The binder covers a broad surface of helices and loops, where hydrophobic patches lie among charged side chains, on a putative PIN-family toxin component of a toxin-antitoxin system from unclassified Verrucomicrobiota. Every structure and binding effect here is computed, and none is measured.

Target: MKVVFDTNIVASACFWRGTPFDCLVAWAQGRCDAVVSPAILAEYHEILEELRLEYPNRKTVQWADALAGSALLVFPSERATGATTDFDDEMILECALAAEADYIITGDKKHLLPLIEYHGTRIITATVFLRLVAG

Starting binder, with 91 residues: EEYYLKLFGEDGGATVKKVDGKWVMFQWINGKAYKFTMNEKKEAIQEEISKEEVEEVFEEAIKEFEKLSEEQKKLVILASKQPRKIKYPLQ

The predicted pose of the binder on its target:
Amino acid sequence: MKVVFDTNIVASACFWRGTPFDCLVAWAQGRCDAVVSPAILAEYHEILEELRLEYPNRKTVQWADALAGSALLVFPSERATGATTDFDDEMILECALAAEADYIITGDKKHLLPLIEYHGTRIITATVFLRLVAG
Amino acid sequence: EEYYLKLFGEDGGATVKKVDGKWVMFQWINGKAYKFTMNEKKEAIQEEISKEEVEEVFEEAIKEFEKLSEEQKKLVILASKQPRKIKYPLQ
């Protein structure tokens, strides 16, 4: 199954042990195929840079670099203009569209989760995702 | 070493580095090197670059990897060994 991880899922997984971290471990174990684009990789690193300023002494896991090297890389050509009010959420939708992803994993209750799905890609929480990949 | 082989292997590799205040993706694939910069609309602008440029970036990425704890390294290596990795088409 192909999944796109929202920026906050990846950022949380880098800094804390929790449900987002468990999602990235499931990917590392081969339980799903993560998808990234150049745009969302850049966004992952921008958010992580901001968090490193906020938590400068916290040791992190380099999930964004692991994704850059090992995830399915796609190059979106279709725009998701007007699908949400947030430009950063549009890049997540564009990546999912280009990959024909099965799921987007997010905690965004304001913009992404209310869509329920986008062109055949279901939008779910980290908790729901973990239940789907549980053996 | 396994991370190094992932970056320079036959399937190619990618990493991200901050250049002039912007995050840039660098890719090596099929004997060619590329960089992808984001414009203000968050659109990727593709540019072919020299092999030497991407090698310098990848060597830097390996140095950052070596600074990780052993637990962190094991997680990154685990991800890099996935046997069903799908190759990306180039534009």
């Amino acid at each position: 199954m192909k999944v796109v991880f929202d920026t906050n899922i990846v950022a949380s997984a880098c800094f804390w042990r929790g449900t987002p971290f468990d999602c990235l471990v499931a990917w590392a174990q081969g339980r799903c195929d993560a998808v990234v684009s150049p745009a969302i990789l850049a966004e992952y690193h921008e958010i992580l840079e901001e968090l490193r300023l906020e938590y400068p002494n916290r040791k992190t896991v380099q999930w964004a670099d692991a994704l850059a090297g090992s995830a399915l890389l796609v190059f979106p050509s279709e725009r998701a203009t007007g699908a949400t009010t947030d430009f950063d959420d549009e890049m997540i939708l564009e990546c999912a569209l280009a990959a024909e992803a099965d799921y987007i994993i997010t905690g965004d209750k304001k913009h992404l989760l209310p869509l329920i799905e986008y062109h055949g890609t279901r939008i779910i929480t980290a908790t729901v995702f973990l239940r789907l990949v549980a053996g | 070493e396994e991370y190094y082989l992932k970056l320079f292997g036959e399937d190619g590799g990618a990493t991200v580095k901050k250049v002039d205040g912007k995050w840039v993706m660098f890719q090596w694939i099929n004997g060619k090197a590329y960089k992808f910069t984001m414009n203000e609309k968050k659109e990727a602008i593709q540019e072919e670059i020299s092999k030497e440029e991407v090698e310098e970036v990848f060597e830097e990425a390996i140095k950052e990897f070596e600074k990780l704890s052993e637990e962190q390294k094991k997680l990154v290596i685990l991800a890099s060994k996935q046997p069903r990795k799908i190759k990306y088409p180039l534009q």

Each trial makes replacements in the binder and is compared with the incumbent, the best design so far. Replacements carry forward only when predicted binding improves.

Problem 1. Lys6, in the first helix, has no lasting target contact. Is Lys6→Glu worth making?

Solution. Not for binding; essentially no change is expected. Glu6 also stays clear of the target, which probably explains why reversing the charge matters little.

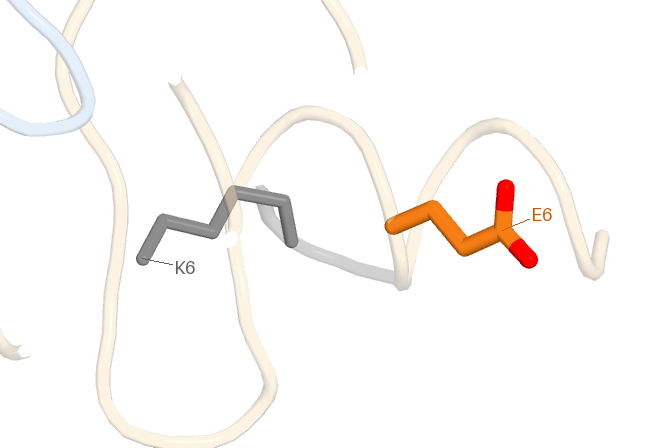
Lys6→Glu, with the old binder overlaid on the new pose and no target residue near enough to draw; close-ups show old side chains gray, new ones orange and target residues blue. Here and below, any dashes link polar atoms that lie close in one sampled model; the text counts only contacts that most of the models share.

Problem 2. Strand residue Lys42 meets target Phe87 and Met91 and forms a salt bridge with Asp88. Loop residue Gln82 hydrogen-bonds to target Trp27's backbone. Do Lys42→Tyr and Gln82→Met loosen the predicted hold?

Solution. Yes, the modelled hold weakens, and no reliable pose emerges. Tyrosine lacks lysine's charge and methionine lacks glutamine's amide, so either could be responsible.

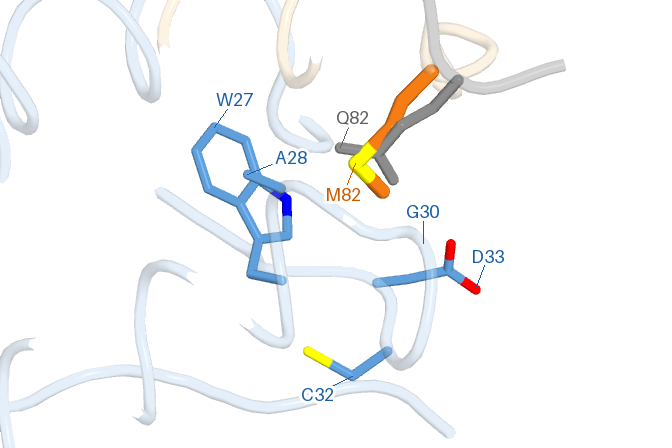
Gln82→Met beside target Trp27, Ala28 and Gly30.

Problem 3. Ser80, in the third helix, grazes target Ser70. Is Ser80→Thr tolerated without loss of predicted affinity?

Solution. Yes, computed affinity is about unchanged. Thr80 is just as marginal a contact, so its extra methyl apparently adds little.

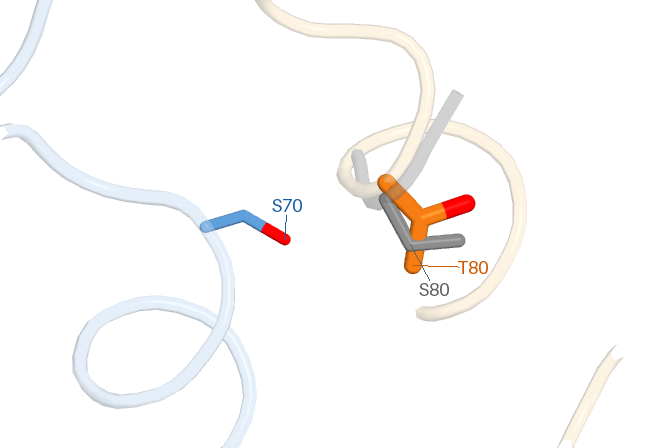
Ser80→Thr beside target Ser70.

Problem 4. In the third helix, Glu71 forms a salt bridge with target Arg17, and Leu78 rests against target Ala28 and Gln29. Are Glu71→Asn and Leu78→Gln worthwhile?

Solution. Not for binding, which is predicted to stay similar. Asn71 loses the bridge, while Gln78 still reaches Ala28. The bridge seems dispensable, perhaps because water competes for exposed charges.

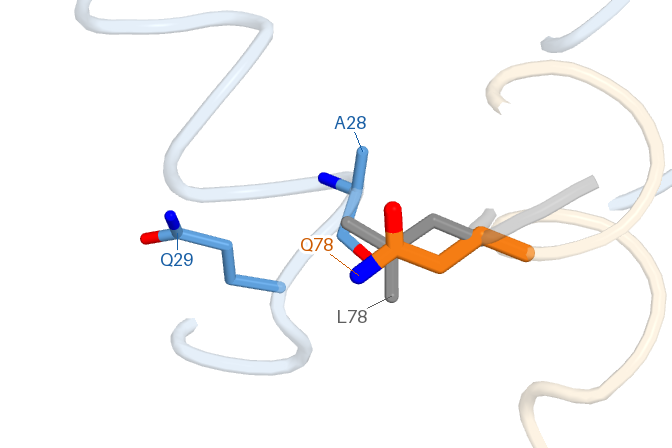
Leu78→Gln beside target Ala28 and Gln29.

Problem 5. Tyr3, in the first helix, has no regular target partner, while strand residue Lys18 forms a salt bridge with target Glu49. Do Tyr3→Trp and Lys18→Met reduce the modelled hold?

Solution. Yes, the predicted hold falls sharply, leaving no dependable pose. Methionine cannot balance Glu49's charge, though the bulky tryptophan might also disturb the binder's fold.

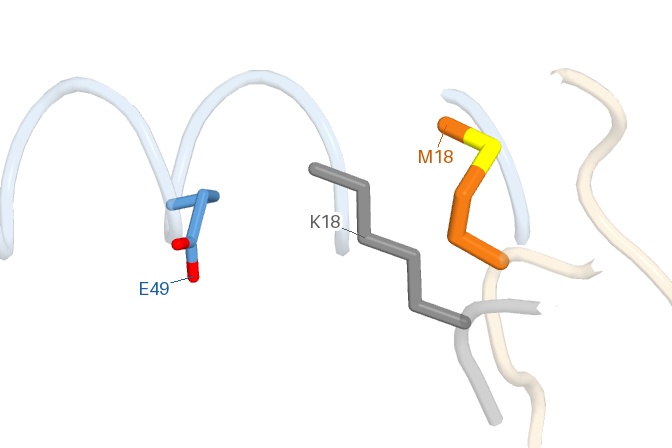
Lys18→Met beside target Glu49.

Problem 6. Binder loop residue Lys87 only brushes target Leu72. Does predicted affinity survive Lys87→Asn?

Solution. Yes, computed affinity improves, and this variant becomes the incumbent. Asn87 lies against target Leu73 and hydrogen-bonds to its backbone. A short amide probably suits this loop edge better than a long, mobile lysine.

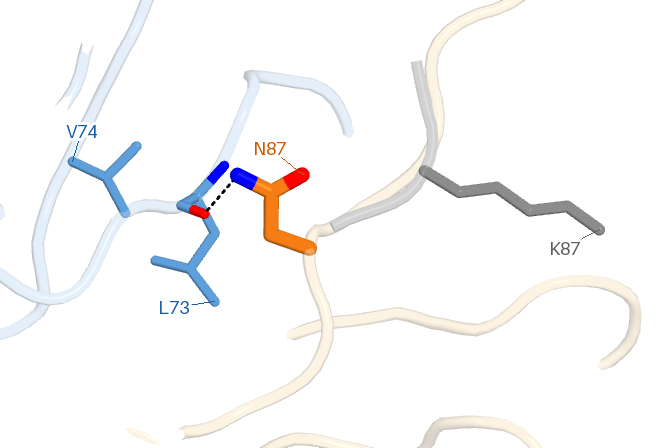
Lys87→Asn beside target Leu73 and Val74, with the old binder overlaid on the new pose.

Problem 7. Ala79, in the third helix, sits against target Trp27 and Ala28. Is Ala79→Lys worth making?

Solution. Probably not; binding is predicted to fall. Lys79 keeps Trp27 but loses Ala28, and binder Gln82 loses its hydrogen bond to Trp27. The long, charged side chain likely crowds a snug site.

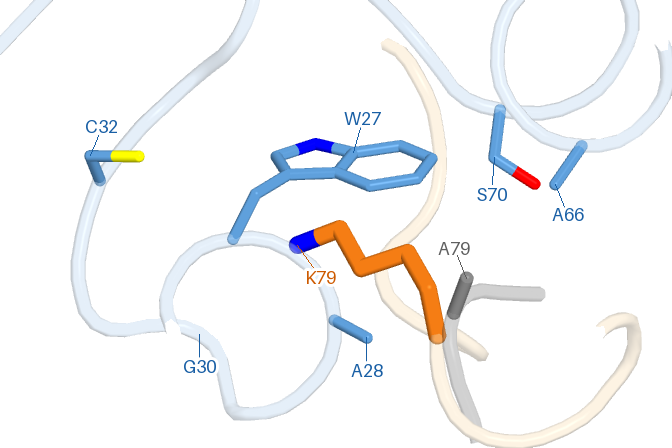
Ala79→Lys among target Trp27, Ala28, Ala66 and Ser70.

Problem 8. Strand residue Ala44 touches target Pro38, and loop residue Arg84 skims target Ser70. Do Ala44→Leu and Arg84→Phe weaken the predicted hold?

Solution. Yes, the modelled hold is reduced. Leu44 adds target Phe75 and Phe84 meets target Gly69, but binder Met38 loses target Pro38 and binder Leu78 loses target Gln29. The added bulk may displace existing contacts.

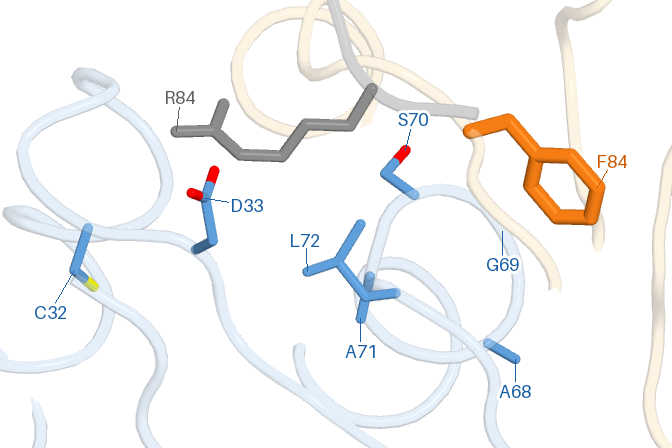
Arg84→Phe near target Gly69, Ser70 and Leu72.

Problem 9. In the third helix, Gln72 hydrogen-bonds to target Thr60's backbone and touches Val61, while Leu75 nestles among target Phe21, Val61 and Trp63. Are Gln72→Val and Leu75→Glu tolerated without loss of computed affinity?

Solution. No, predicted affinity drops steeply, and the pose becomes uncertain. Glutamate would bring charge into a hydrophobic patch, and valine's side chain cannot hydrogen-bond. Either or both could explain the loss.

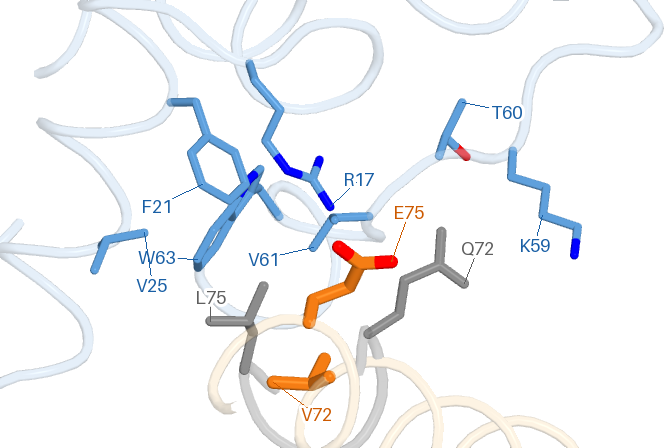
Leu75→Glu and Gln72→Val, overlaid on the earlier design's pose, near target Phe21, Thr60, Val61 and Trp63.

Problem 10. Helical Ala79 contacts target Trp27 and Ala28. Is Ala79→Pro worthwhile?

Solution. Probably not; a large fall in binding is predicted, with no trustworthy pose. Proline lacks the backbone hydrogen a helix needs and may distort this one. Together with the lysine result, this suggests a site for a small helix former.

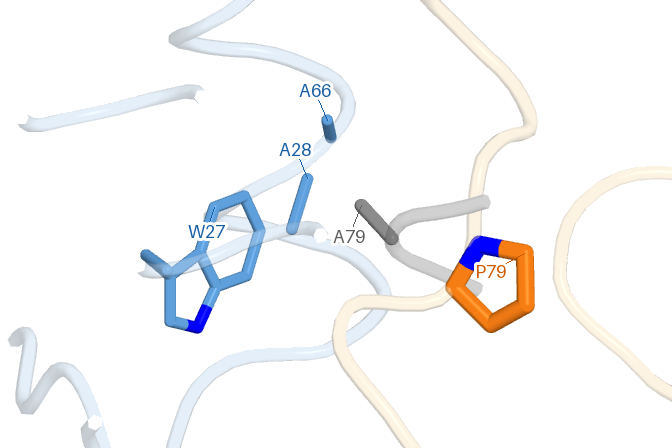
Ala79→Pro beside target Trp27, Ala28 and Ala66.

Problem 11. Loop residue Lys41 hydrogen-bonds through its backbone to target Arg79, and Asn87 bonds to target Leu73's backbone. Do Lys41→Gln and Asn87→Val loosen the modelled hold?

Solution. Yes, the predicted hold slackens. Gln41 keeps its bond, while Val87 touches target Val74 and bonds to Leu73 backbone to backbone. Losing the asparagine amide may be the cost, though the lost charge at 41 could contribute.

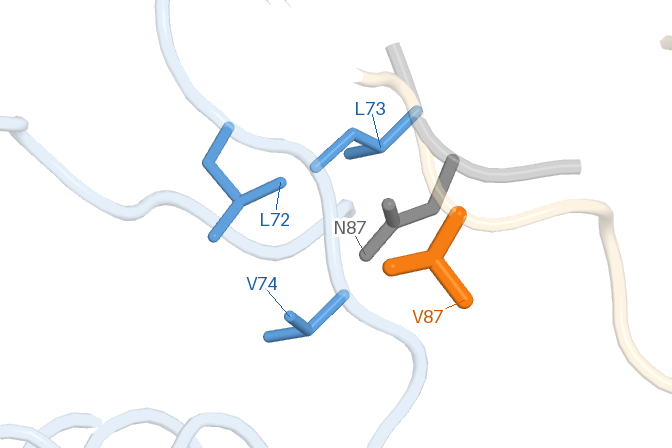
Asn87→Val beside target Leu72, Leu73 and Val74.

Problem 12. Helical Gln72 bonds to target Thr60's backbone and touches Val61, while loop residue Lys85 grazes target Leu72. Does predicted affinity withstand Gln72→Asn and Lys85→Leu?

Solution. Yes, computed affinity stays about level. Asn72 keeps Val61 but loses the hydrogen bond, and Leu85 settles against target Leu72. A gain and a loss may cancel.

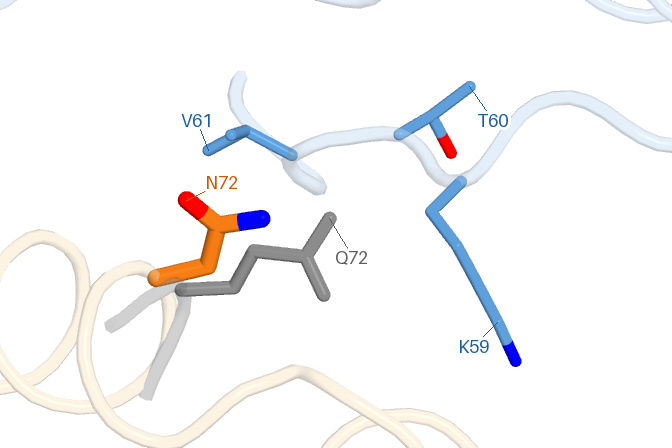
Gln72→Asn beside target Lys59, Thr60 and Val61.

Problem 13. Strand residue Phe36 lies against target Phe75. Is Phe36→Ile worth making?

Solution. Probably not; weaker binding is expected. Ile36 touches both Phe75 and target Pro38, so the contacts alone do not explain the decline. A flat aromatic ring may fit better than a branched chain.

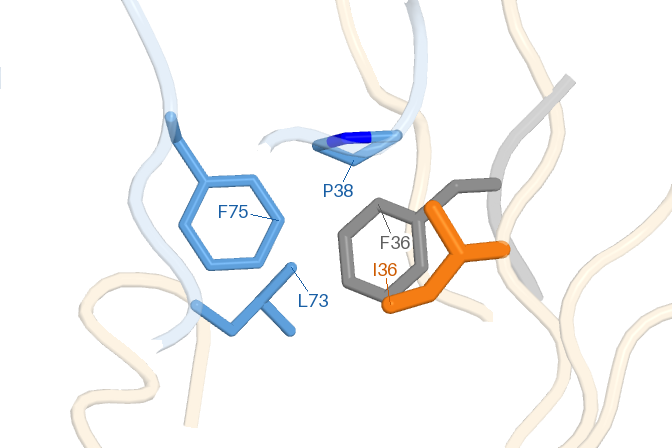
Phe36→Ile beside target Pro38, Leu73 and Phe75.

Problem 14. Loop residue Gln82 touches target Trp27 and Ala28 and bonds to Trp27's backbone, while Ile86 has no lasting target contact. Do Gln82→Arg and Ile86→Val reduce the predicted hold?

Solution. Yes, the modelled hold weakens. Arg82 keeps those contacts and adds a hydrogen bond to target Cys32's backbone and a salt bridge with Asp33, while Val86 stays clear. However, binder Met25 loses target Leu41 and binder Gln72 loses its bond to Thr60, so local gains may come at a distant cost.

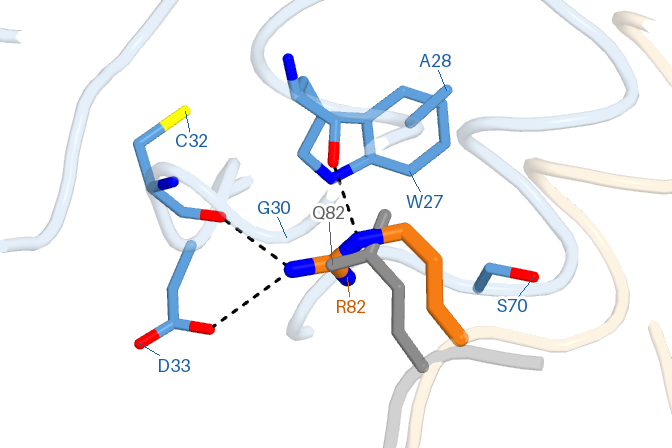
Gln82→Arg beside target Trp27, Cys32 and Asp33.

Problem 15. Helical Leu78 rests against target Ala28 and Gln29. Is Leu78→Thr tolerated without loss of modelled affinity?

Solution. No, predicted affinity declines. Thr78 scarcely reaches either partner. Since the longer glutamine is tolerated in trial 4, reach probably matters more here than hydrophobicity.

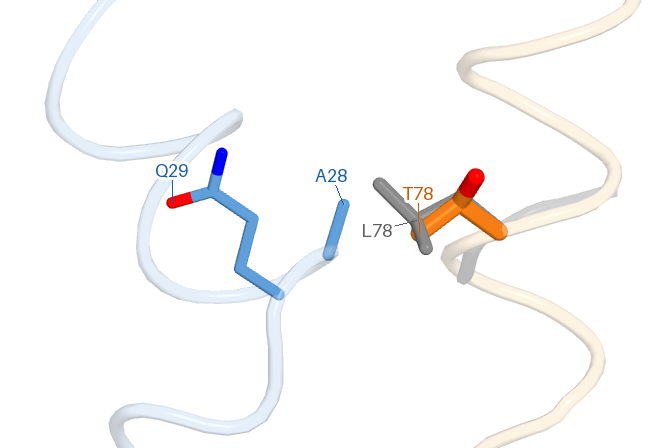
Leu78→Thr beside target Ala28 and Gln29.

Problem 16. In the binder's loops, Ser69 has no regular target partner and Lys85 brushes target Leu72. Are Ser69→Asp and Lys85→Glu worthwhile?

Solution. Probably, yes. A gain in binding is predicted, and both enter the incumbent. Asp69 forms a salt bridge with target Lys59, while Glu85 remains peripheral. The bridge is a plausible cause, although neither replacement is tested alone.

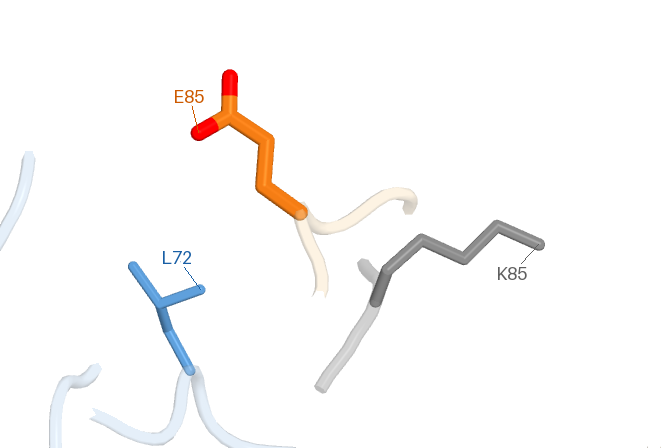
Lys85→Glu beside target Leu72.

Problem 17. Phe58, in the second helix, has no lasting target contact, and Gln72 in this incumbent touches target Val61. Do Phe58→Arg and Gln72→Asn loosen the predicted hold?

Solution. No, the modelled hold becomes much firmer, and both are kept. Asn72 hydrogen-bonds to the backbones of target Thr60 and Gln62 and lies against Val61 and Gln62, while Arg58 stays clear. Asn72 brings no net gain in trial 12, so its fit may depend on Arg58 or the replacements at 69 and 85.

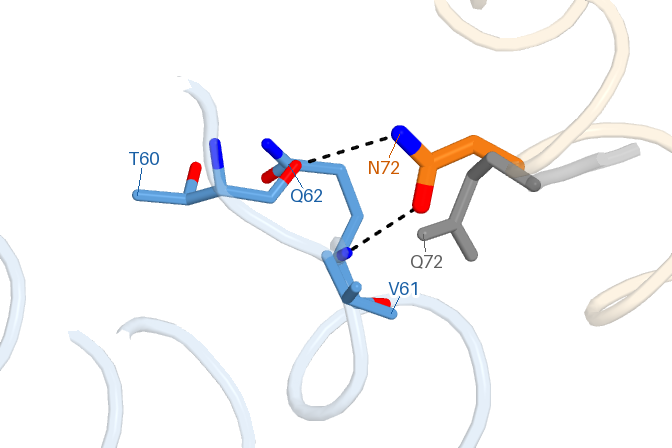
Gln72→Asn beside target Thr60, Val61 and Gln62.

The best design carries Phe58→Arg, Ser69→Asp, Gln72→Asn, Lys85→Glu and Lys87→Asn. It is predicted to bind far better than the start, with a confidently modelled interface.

Final binder: EEYYLKLFGEDGGATVKKVDGKWVMFQWINGKAYKFTMNEKKEAIQEEISKEEVEEVREEAIKEFEKLDEENKKLVILASKQPREINYPLQ

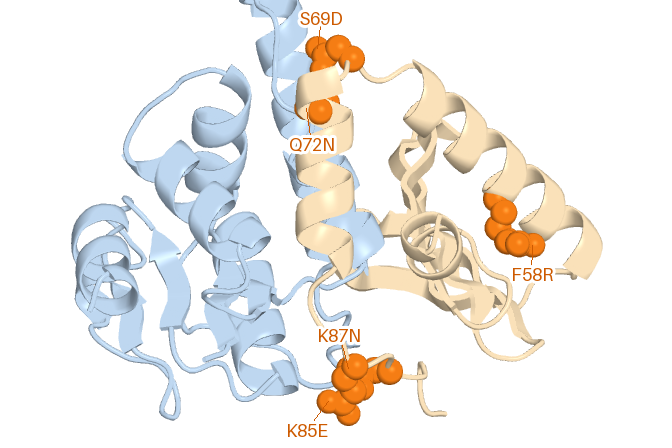
The whole final complex, with the target pale blue, the binder pale orange and side chains that differ from the start as orange spheres.

The predictions favor a hydrophobic sheet face over target Pro38, Leu41, His45 and Phe75, supplied by binder Val16, Trp23, Met25 and Phe36, of which only the last is tested. In the third helix, they favor small Ala79 against target Trp27 and Ala28, a side chain long enough to reach Ala28 from position 78, and probably hydrophobic Leu75 against target Trp63.

Around these patches, the favored design places short amides, Asn72 and Asn87, against the target backbone at Thr60, Gln62 and Leu73. It also pairs binder Lys18, Lys42 and Asp69 with target Glu49, Asp88 and Lys59, respectively, though the evidence for these charges and for Asn72 comes from paired replacements. The predictions argue against lysine or proline at 79, threonine at 78 and isoleucine at 36, and more tentatively against charge at 75 or larger side chains that win local contacts while displacing others.